# Fitting a nanobody to an acidic helical surface of acyl carrier protein

The target, a bacterial acyl carrier protein, is small and strongly acidic. The site offers exposed isoleucines, a valine and a proline, interspersed with a serine and bordered by carboxylates. A binder has to cover that nonpolar surface while leaving the polar groups with water or a suitable partner.

Target sequence: MAENVEVEKEIVSIISEISGFEEEEITPDKNFFEDLEVDSIKAIEITVALEKKFKISVRDEDIPNITTIKQAVDLVNNLLNAKES

Starting nanobody: QVQLQESGGGLVQTGGSLRLSCKASGRFSRKVLDAWSRQAPGKQREFVASIFVSSGITYYSGSVKGRFTVSRDNAKETVYLQMNDLKPEDSAVYYCAAYELVYERGELELVDYWGRGTQVTVSS

In silico complex, binder last:
């Protein structure tokens, strides 16, 4: 079972790098567009970085549904768990 | 080669409407987003609206939300921007852009394409 804390830390690091916000400002309930100034292009860049970091494939239709840290963590964990099958 | 061509710009009175079109020629491998941006003289280019290709989910800047609508016609490879309740501060050159994902040497990369722009002028 994937460790949510480690996945969350990696995701926060990626979002901090792309958005320019400090990691302590990036909390699980923050919305990428409303709170972190992550526009549509940055959302795609985040998705690309997640695919590279975790060796996963994110479906195109899922990209706009990843709007919070919790949603990103859940997606990454679900995809990592699917790979173990 | 992919090329984007905007049309529909022009002069309109405050409170009026315009519809911009952006037609793509050529073929995308994996297009993921269509977007509109604008640039007024002496200002930085700013995001206006976008639409995700697969989901149809749209986003708008705060300055145009509720007044502008972005849409796609997949059969024609055409993206539209319906602009209602236009204000003088909406005057700008409007650009369409398309974004695709491409694998280069096993690495996923984001590639963008831009049109030449179309002028929108809103008179008071």
């Amino acid at each position: 079972m994937a460790e949510n804390v480690e996945v969350e830390k990696e995701i926060v690091s990626i979002i901090s790098e792309i958005s320019g916000f400090e990691e302590e400002e990036i909390t699980p309930d923050k919305n990428f567009f409303e709170d972190l100034e992550v526009d549509s292009i940055k959302a795609i860049e985040i998705t690309v970085a997640l695919e590279k970091k975790f060796k996963i494939s994110v479906r195109d239709e899922d990209i706009p549904n990843i709007t919070t840290i919790k949603q990103a963590v859940d997606l990454v964990n679900n995809l990592l768990n699917a790979k173990e099958s | 080669q992919v090329q984007l061509q905007e049309s529909g710009g022009g002069l309109v009175q405050t409170g009026g409407s315009l519809r911009l079109s952006c037609k793509a020629s050529g073929r995308f491998s994996r297009k993921v987003l269509d977007a509109w941006s604008r640039q007024a003289p002496g200002k930085q280019r700013e995001f206006v609206a976008s639409i995700f290709v697969s989901s149809g989910i749209t986003y708008y800047s705060g300055s145009v939300k509720g007044r502008f609508t972005v849409s796609r016609d997949n059969a024609k490879e055409t993206v539209y921007l319906q602009m209602n309740d236009l204000k003088p501060e909406d005057s700008a050159v409007y650009y369409c852009a398309a974004y695709e994902l491409v694998y280069e040497r096993g690495e996923l990369e984001l590639v963008d394409y831009w049109g030449r722009g179309t002028q929108v002028t809103v008179s008071s």

All structures and outcomes here were computed, and none was confirmed by experiment. Residues are numbered sequentially along each chain, not by an antibody scheme. Substitutions are always in the nanobody, and each variant was compared with the reference, the best design up to that point.

At the start, binder L33 and F52 lay over target S40 and I44, binder S50 hydrogen-bonded to target S40, and binder R30 formed a salt bridge with target D60.

## V32F/S54N/Y99K

V32F/S54N/Y99K was predicted to be strongly deleterious. Binder V32 in CDR1 had touched target I44, S54 in CDR2 had met target D60 and E61, and Y99 in CDR3 had covered target I41. The variant could not be placed reliably. Added bulk or a charge beside isoleucine may have been responsible, but the effects were inseparable.

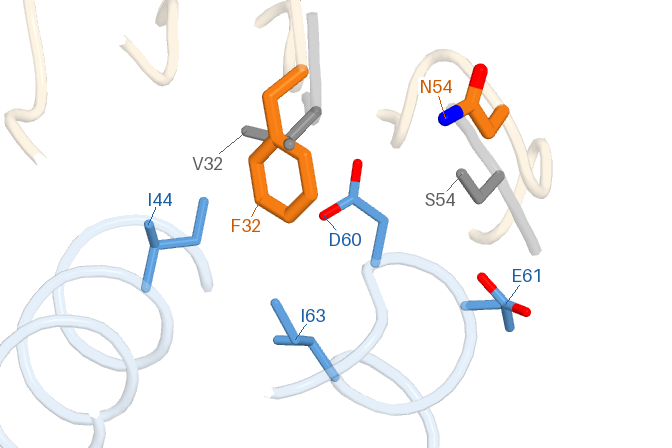
V32F and S54N near target I44, D60, E61 and I63, with old side chains gray, new ones orange and target residues blue. Only one of the repeated predictions is pictured each time, with dashes for its possible hydrogen bonds; the text goes by what most predictions agree on, which may be fewer bonds.

## R30N/V32I/I57D

R30N/V32I/I57D came out behind in the prediction. In CDR1, I32 kept target I44 and reached D60, but neutral N30 gave up the salt bridge to that aspartate. In CDR2, D57 only grazed target P64, which the isoleucine had covered. Removing a cation and adding an anion probably suited this acidic target poorly.

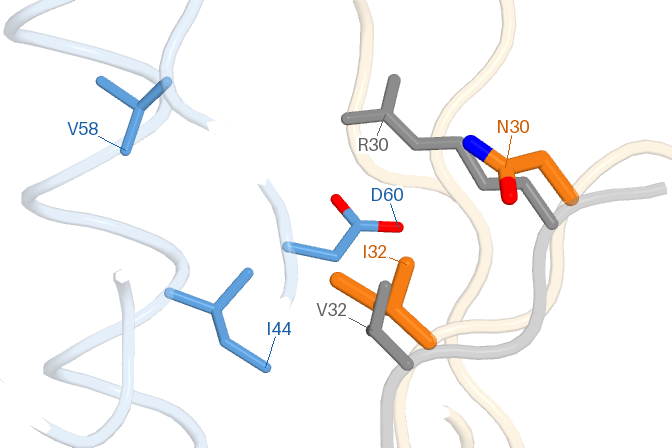
V32I and R30N beside target I44, V58 and D60.

## L33F

L33F was predicted to destabilize the complex severely. The CDR1 leucine had nestled against target S40, I41 and I44, whereas phenylalanine yielded no dependable binding mode. A rigid ring was probably too large for this central position.

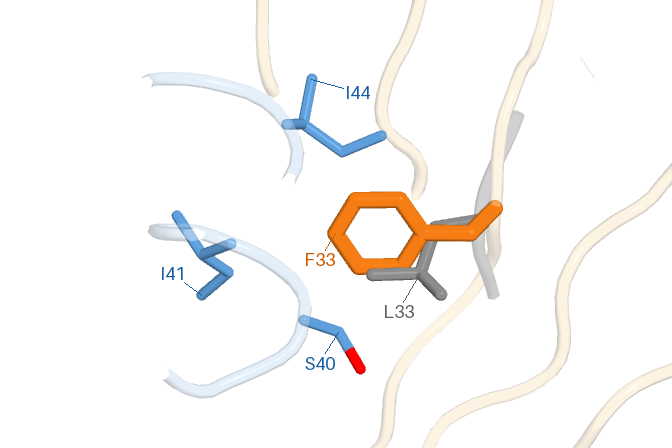
L33F with target S40, I41 and I44.

## S50K/Y59F/L101P

S50K/Y59F/L101P was heavily disfavored by the calculation. In CDR2, S50 had hydrogen-bonded to target S40, and Y59 had touched target F33 and bonded to the backbone of P64. L101 in CDR3 had been marginal. No credible complex emerged, so crowding by lysine, loss of the tyrosine hydroxyl and loop distortion by proline all remained possible causes.

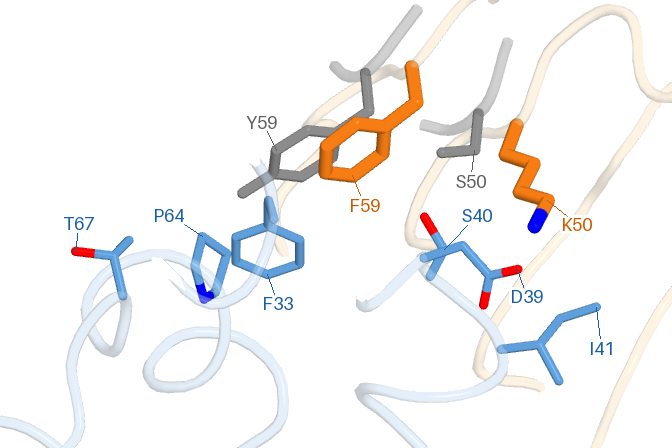
Y59F and S50K near target F33, D39, S40 and P64.

## F52N

F52N was predicted to be harmful. The CDR2 ring had spanned target S40, I44, I63 and P64. Asparagine retained only P64 and added a hydrogen bond to the target D60 backbone, which apparently could not repay the lost nonpolar cover.

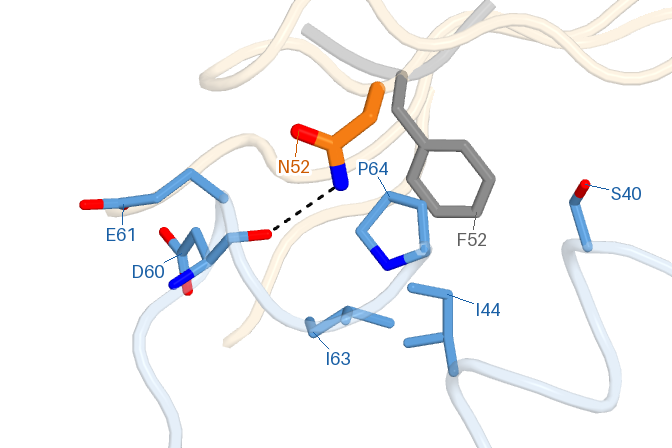
F52N with target S40, I44, D60, I63 and P64.

## F52W/R105Y/L108T

F52W/R105Y/L108T was predicted to be neutral and was not retained. Tryptophan reached the same target residues as phenylalanine, suggesting room for a larger aromatic. In CDR3, position 105 made no lasting contact before or after, and T108 largely withdrew from target V48.

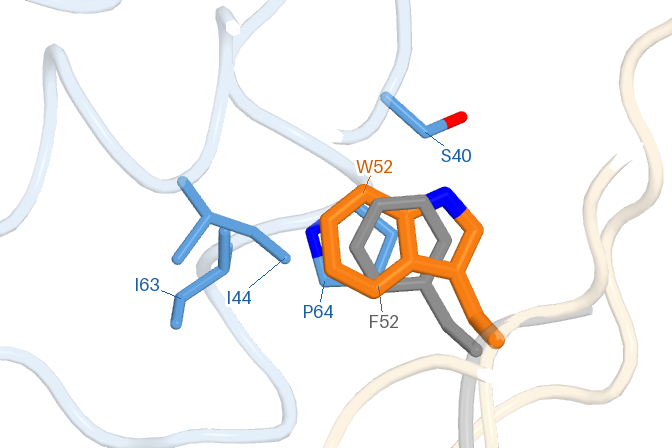
F52W against target S40, I44, I63 and P64.

## F52L

F52L was predicted to be deleterious. Leucine held target P64 but lost S40, I44 and I63. Hydrophobicity alone therefore seemed insufficient here, and the breadth of a ring probably mattered.

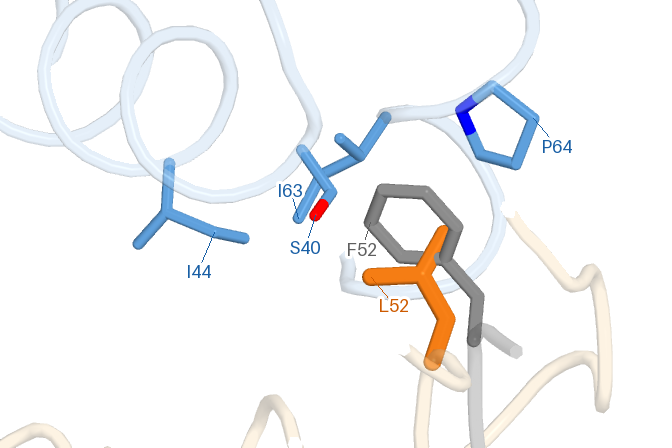
F52L beside target S40, I44, I63 and P64.

## S54A/L108T/D112E

S54A/L108T/D112E came out ahead in the prediction and became the reference. A54 stayed against target D60 and E61, T108 again loosened the contact with target V48, and position 112 in CDR3 had no persistent partner either way. These contacts did not explain the gain.

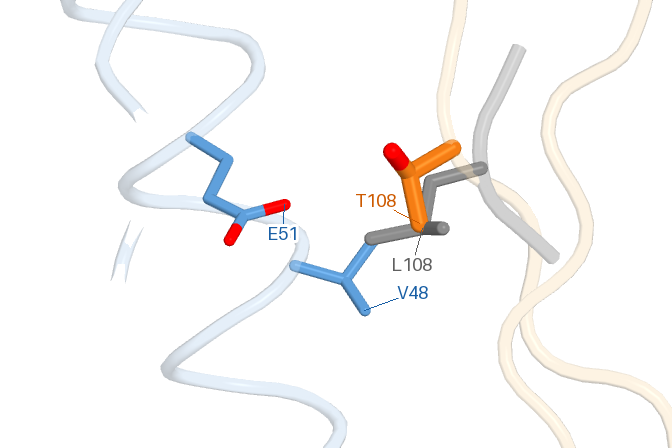
L108T near target V48 and E51.

## S55T

S55T was predicted to be harmless, and the reference stood. The added methyl group in CDR2 turned glancing contacts with target E61 and P64 into closer ones, without an evident benefit.

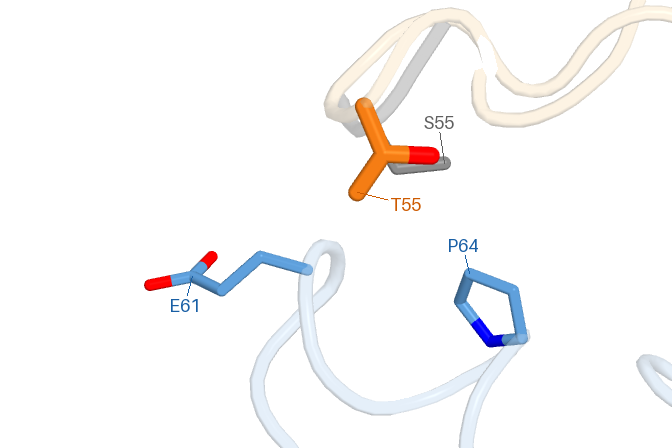
S55T beside target E61 and P64.

## L33R/I57M/Y59I

L33R/I57M/Y59I was disfavored by the calculation. Binder R33 kept the leucine's partners and added a hydrogen bond to target S40, while M57 still met target P64 and I59 still met target F33. With those contacts preserved, the cost may have come from burying an unpaired charge among isoleucines, although arginine was not tested alone.

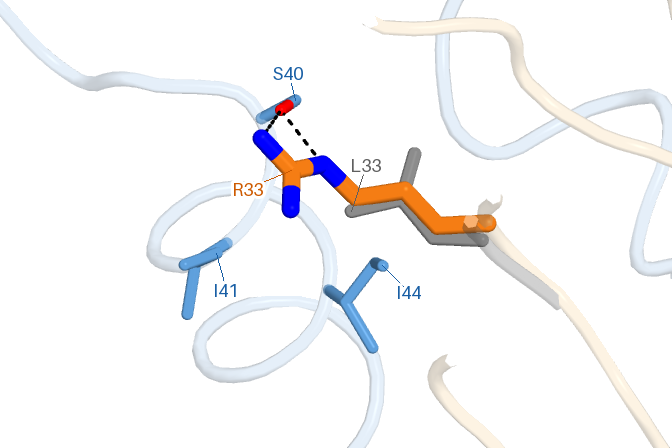
L33R against target S40, I41 and I44.

## S50N/E107D/L110H

S50N/E107D/L110H was predicted to destabilize the complex. N50 preserved the hydrogen bond to target S40. In CDR3, the shorter D107 remained near target K52 but lost the glutamate's salt bridge, and H110 only brushed target I44, where leucine had rested. Binder F52 also lost I44, so both ion pairing and nonpolar cover may have suffered.

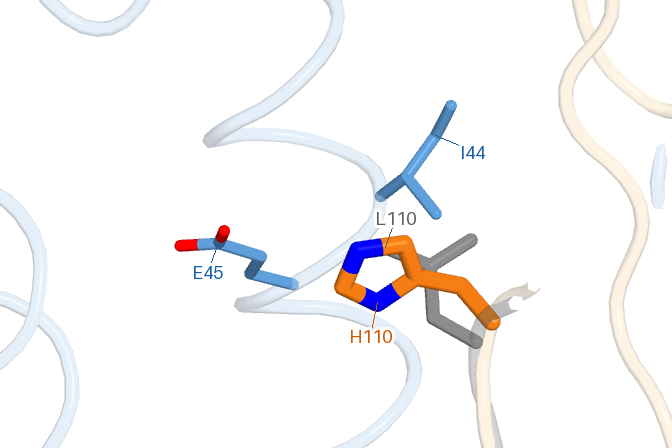
L110H near target I44 and E45.

## L33A/Y99D/L101F

L33A/Y99D/L101F fell far behind in the prediction. A33 gave up nearly all the leucine's contacts, D99 placed a carboxylate against target I44 instead of covering I41, and binder S50 lost its hydrogen bond to target S40. F101 gained target I44, V48 and I63, but this apparently could not offset a hollowed, more polar center.

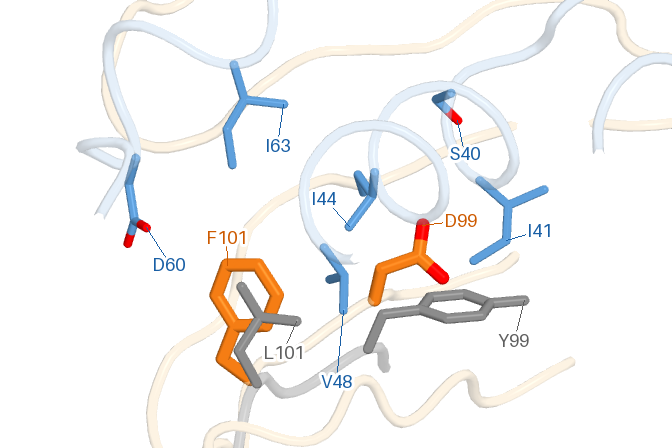
L101F and Y99D near target I41, I44, V48 and I63.

## Y99V

Y99V was predicted to be beneficial and was carried forward. Tyrosine had contacted target I41, whereas valine reached both I41 and I44. Framework F47 of the binder also gained target F33 and D39, and binder Y59 regained its bond to the target P64 backbone, although binder R30 lost one to the target V58 backbone. The compact aliphatic side chain probably let the surfaces settle together better.

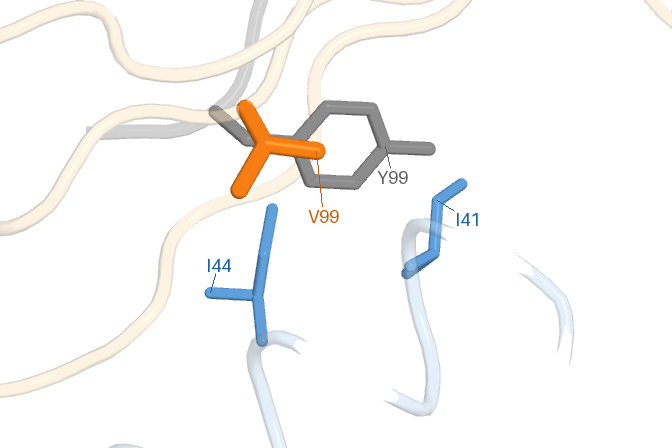
Y99V against target I41 and I44.

## S50T/T108R/L110N

S50T/T108R/L110N was predicted to be harmful. R108 formed salt bridges with target E51 and D60 and bonded to the V58 backbone, while N110 drew back from target I44 and E45. T50 kept the hydrogen bond and pressed against target S40. Meanwhile binder L33, F47 and F52 lost target I41, F33 and S40, respectively, which may have outweighed the new ion pairs.

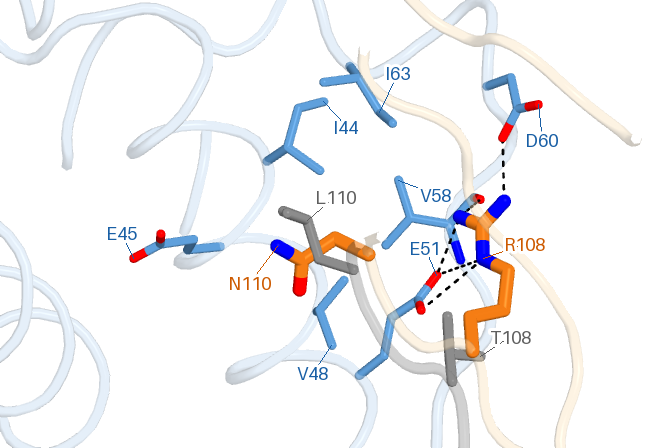
T108R and L110N near target I44, E45, E51, V58 and D60.

## F52Y/V99I/L101I

F52Y/V99I/L101I came out level in the prediction and was not adopted. Y52 and I99 reproduced their predecessors' contacts, and I101 moved closer to target I44 and V48. The result was consistent with tolerance for another aromatic at 52 and another branched aliphatic at 99.

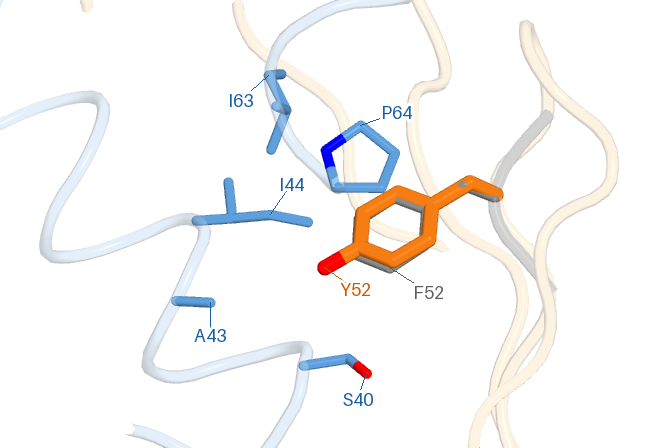
F52Y with target S40, A43, I44, I63 and P64.

## S50T

S50T alone was predicted to be strongly deleterious. The hydrogen bond to target S40 survived, but binder L33, F47 and F52 lost the same contacts as in S50T/T108R/L110N. The extra methyl group probably acted as a wedge against S40. The milder penalty in that earlier variant suggested that T108R, L110N or both had partly compensated.

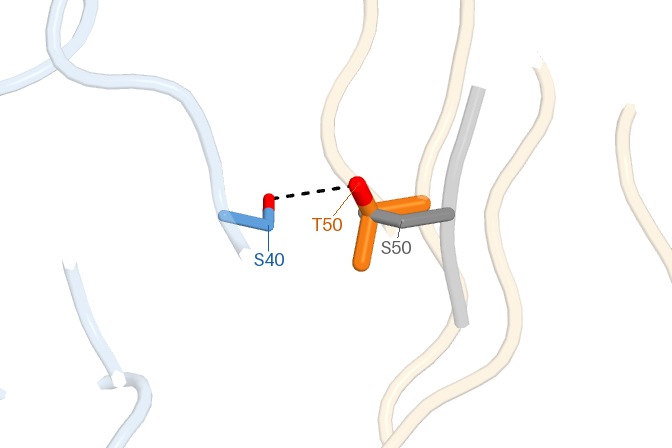
S50T beside target S40.

## A54V/E107R/L110M

A54V/E107R/L110M was predicted to be neutral, leaving the reference unchanged. V54 kept target E61 but lost D60, and R107 abandoned an already faint contact with target K52. M110 added target I41 to I44 and E45, while binder V32 lost I44. Gains and losses may have canceled.

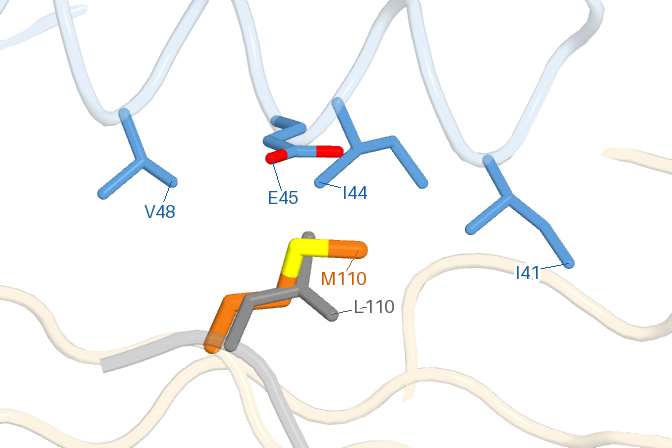
L110M with target I41, I44, E45 and V48.

## S55T/I57V/L101Q

S55T/I57V/L101Q came out behind in the prediction. T55 met target E61, V57 kept target P64, and Q101 remained peripheral, skimming target V48, E51 and D60 but no longer I44. Binder A54 lost target E61. Since S55T had been neutral alone, reduced nonpolar surface at 57 or 101 was the likelier cause.

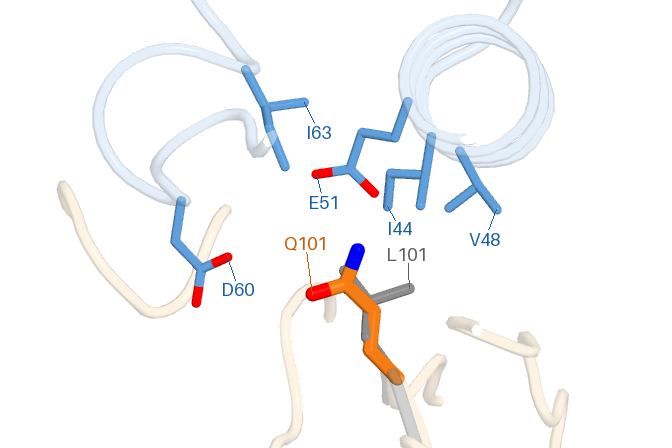
L101Q near target I44, V48, E51 and D60.

## S55T/Y59K/L110N

S55T/Y59K/L110N was predicted to stabilize the complex and became the reference. T55 lay against target E61. K59 gave up the tyrosine's hydrogen bond to the target P64 backbone and made only light contacts, while N110 shifted from target I44 and E45 to V48. Binder A35 gained target I41, and F47 gained target S40. Closer central seating or added positive charge may have helped, but no single substitution could be credited.

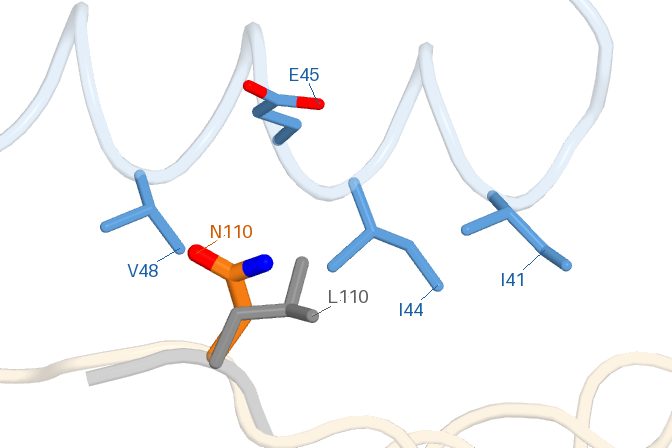
L110N near target I41, I44, E45 and V48.

## The final design

The best design combined S54A/S55T/Y59K/Y99V/L108T/L110N/D112E. It came out far ahead of the starting nanobody in the prediction, with a confidently modelled interface.

Final nanobody: QVQLQESGGGLVQTGGSLRLSCKASGRFSRKVLDAWSRQAPGKQREFVASIFVATGITKYSGSVKGRFTVSRDNAKETVYLQMNDLKPEDSAVYYCAAVELVYERGETENVEYWGRGTQVTVSS

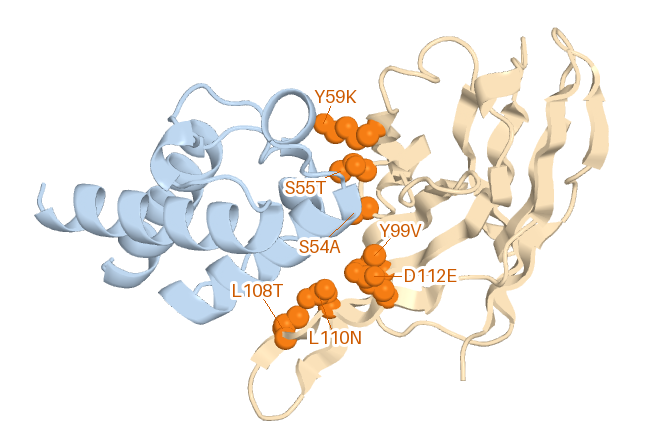
The whole final complex, with the target pale blue, the binder pale orange and side chains that differ from the start as orange spheres.

## What this target asks of a binder

The predictions favored close nonpolar cover of target S40, I41, I44 and P64. On the binder, that meant leucine at 33, a compact branched aliphatic such as valine at 99, and an aromatic at 52, where tyrosine and tryptophan appeared tolerable in combined variants. Serine at 50 supplied a hydrogen bond to target S40 with little bulk. V32, framework F47 and I57 extended the cover.

At the rim, the final model paired binder R30 with target D60 and binder E109 with target K52. Positions 54, 55, 59, 108 and 110 accepted changes, although the gains involving them came only in combinations.

The clearest things to avoid, according to the calculation, were phenylalanine at 33, threonine at 50, and leucine or asparagine at 52. Charges at 33 or 99 appeared only in disfavored combinations and warrant caution. New hydrogen bonds and salt bridges did not rescue variants that lost central packing.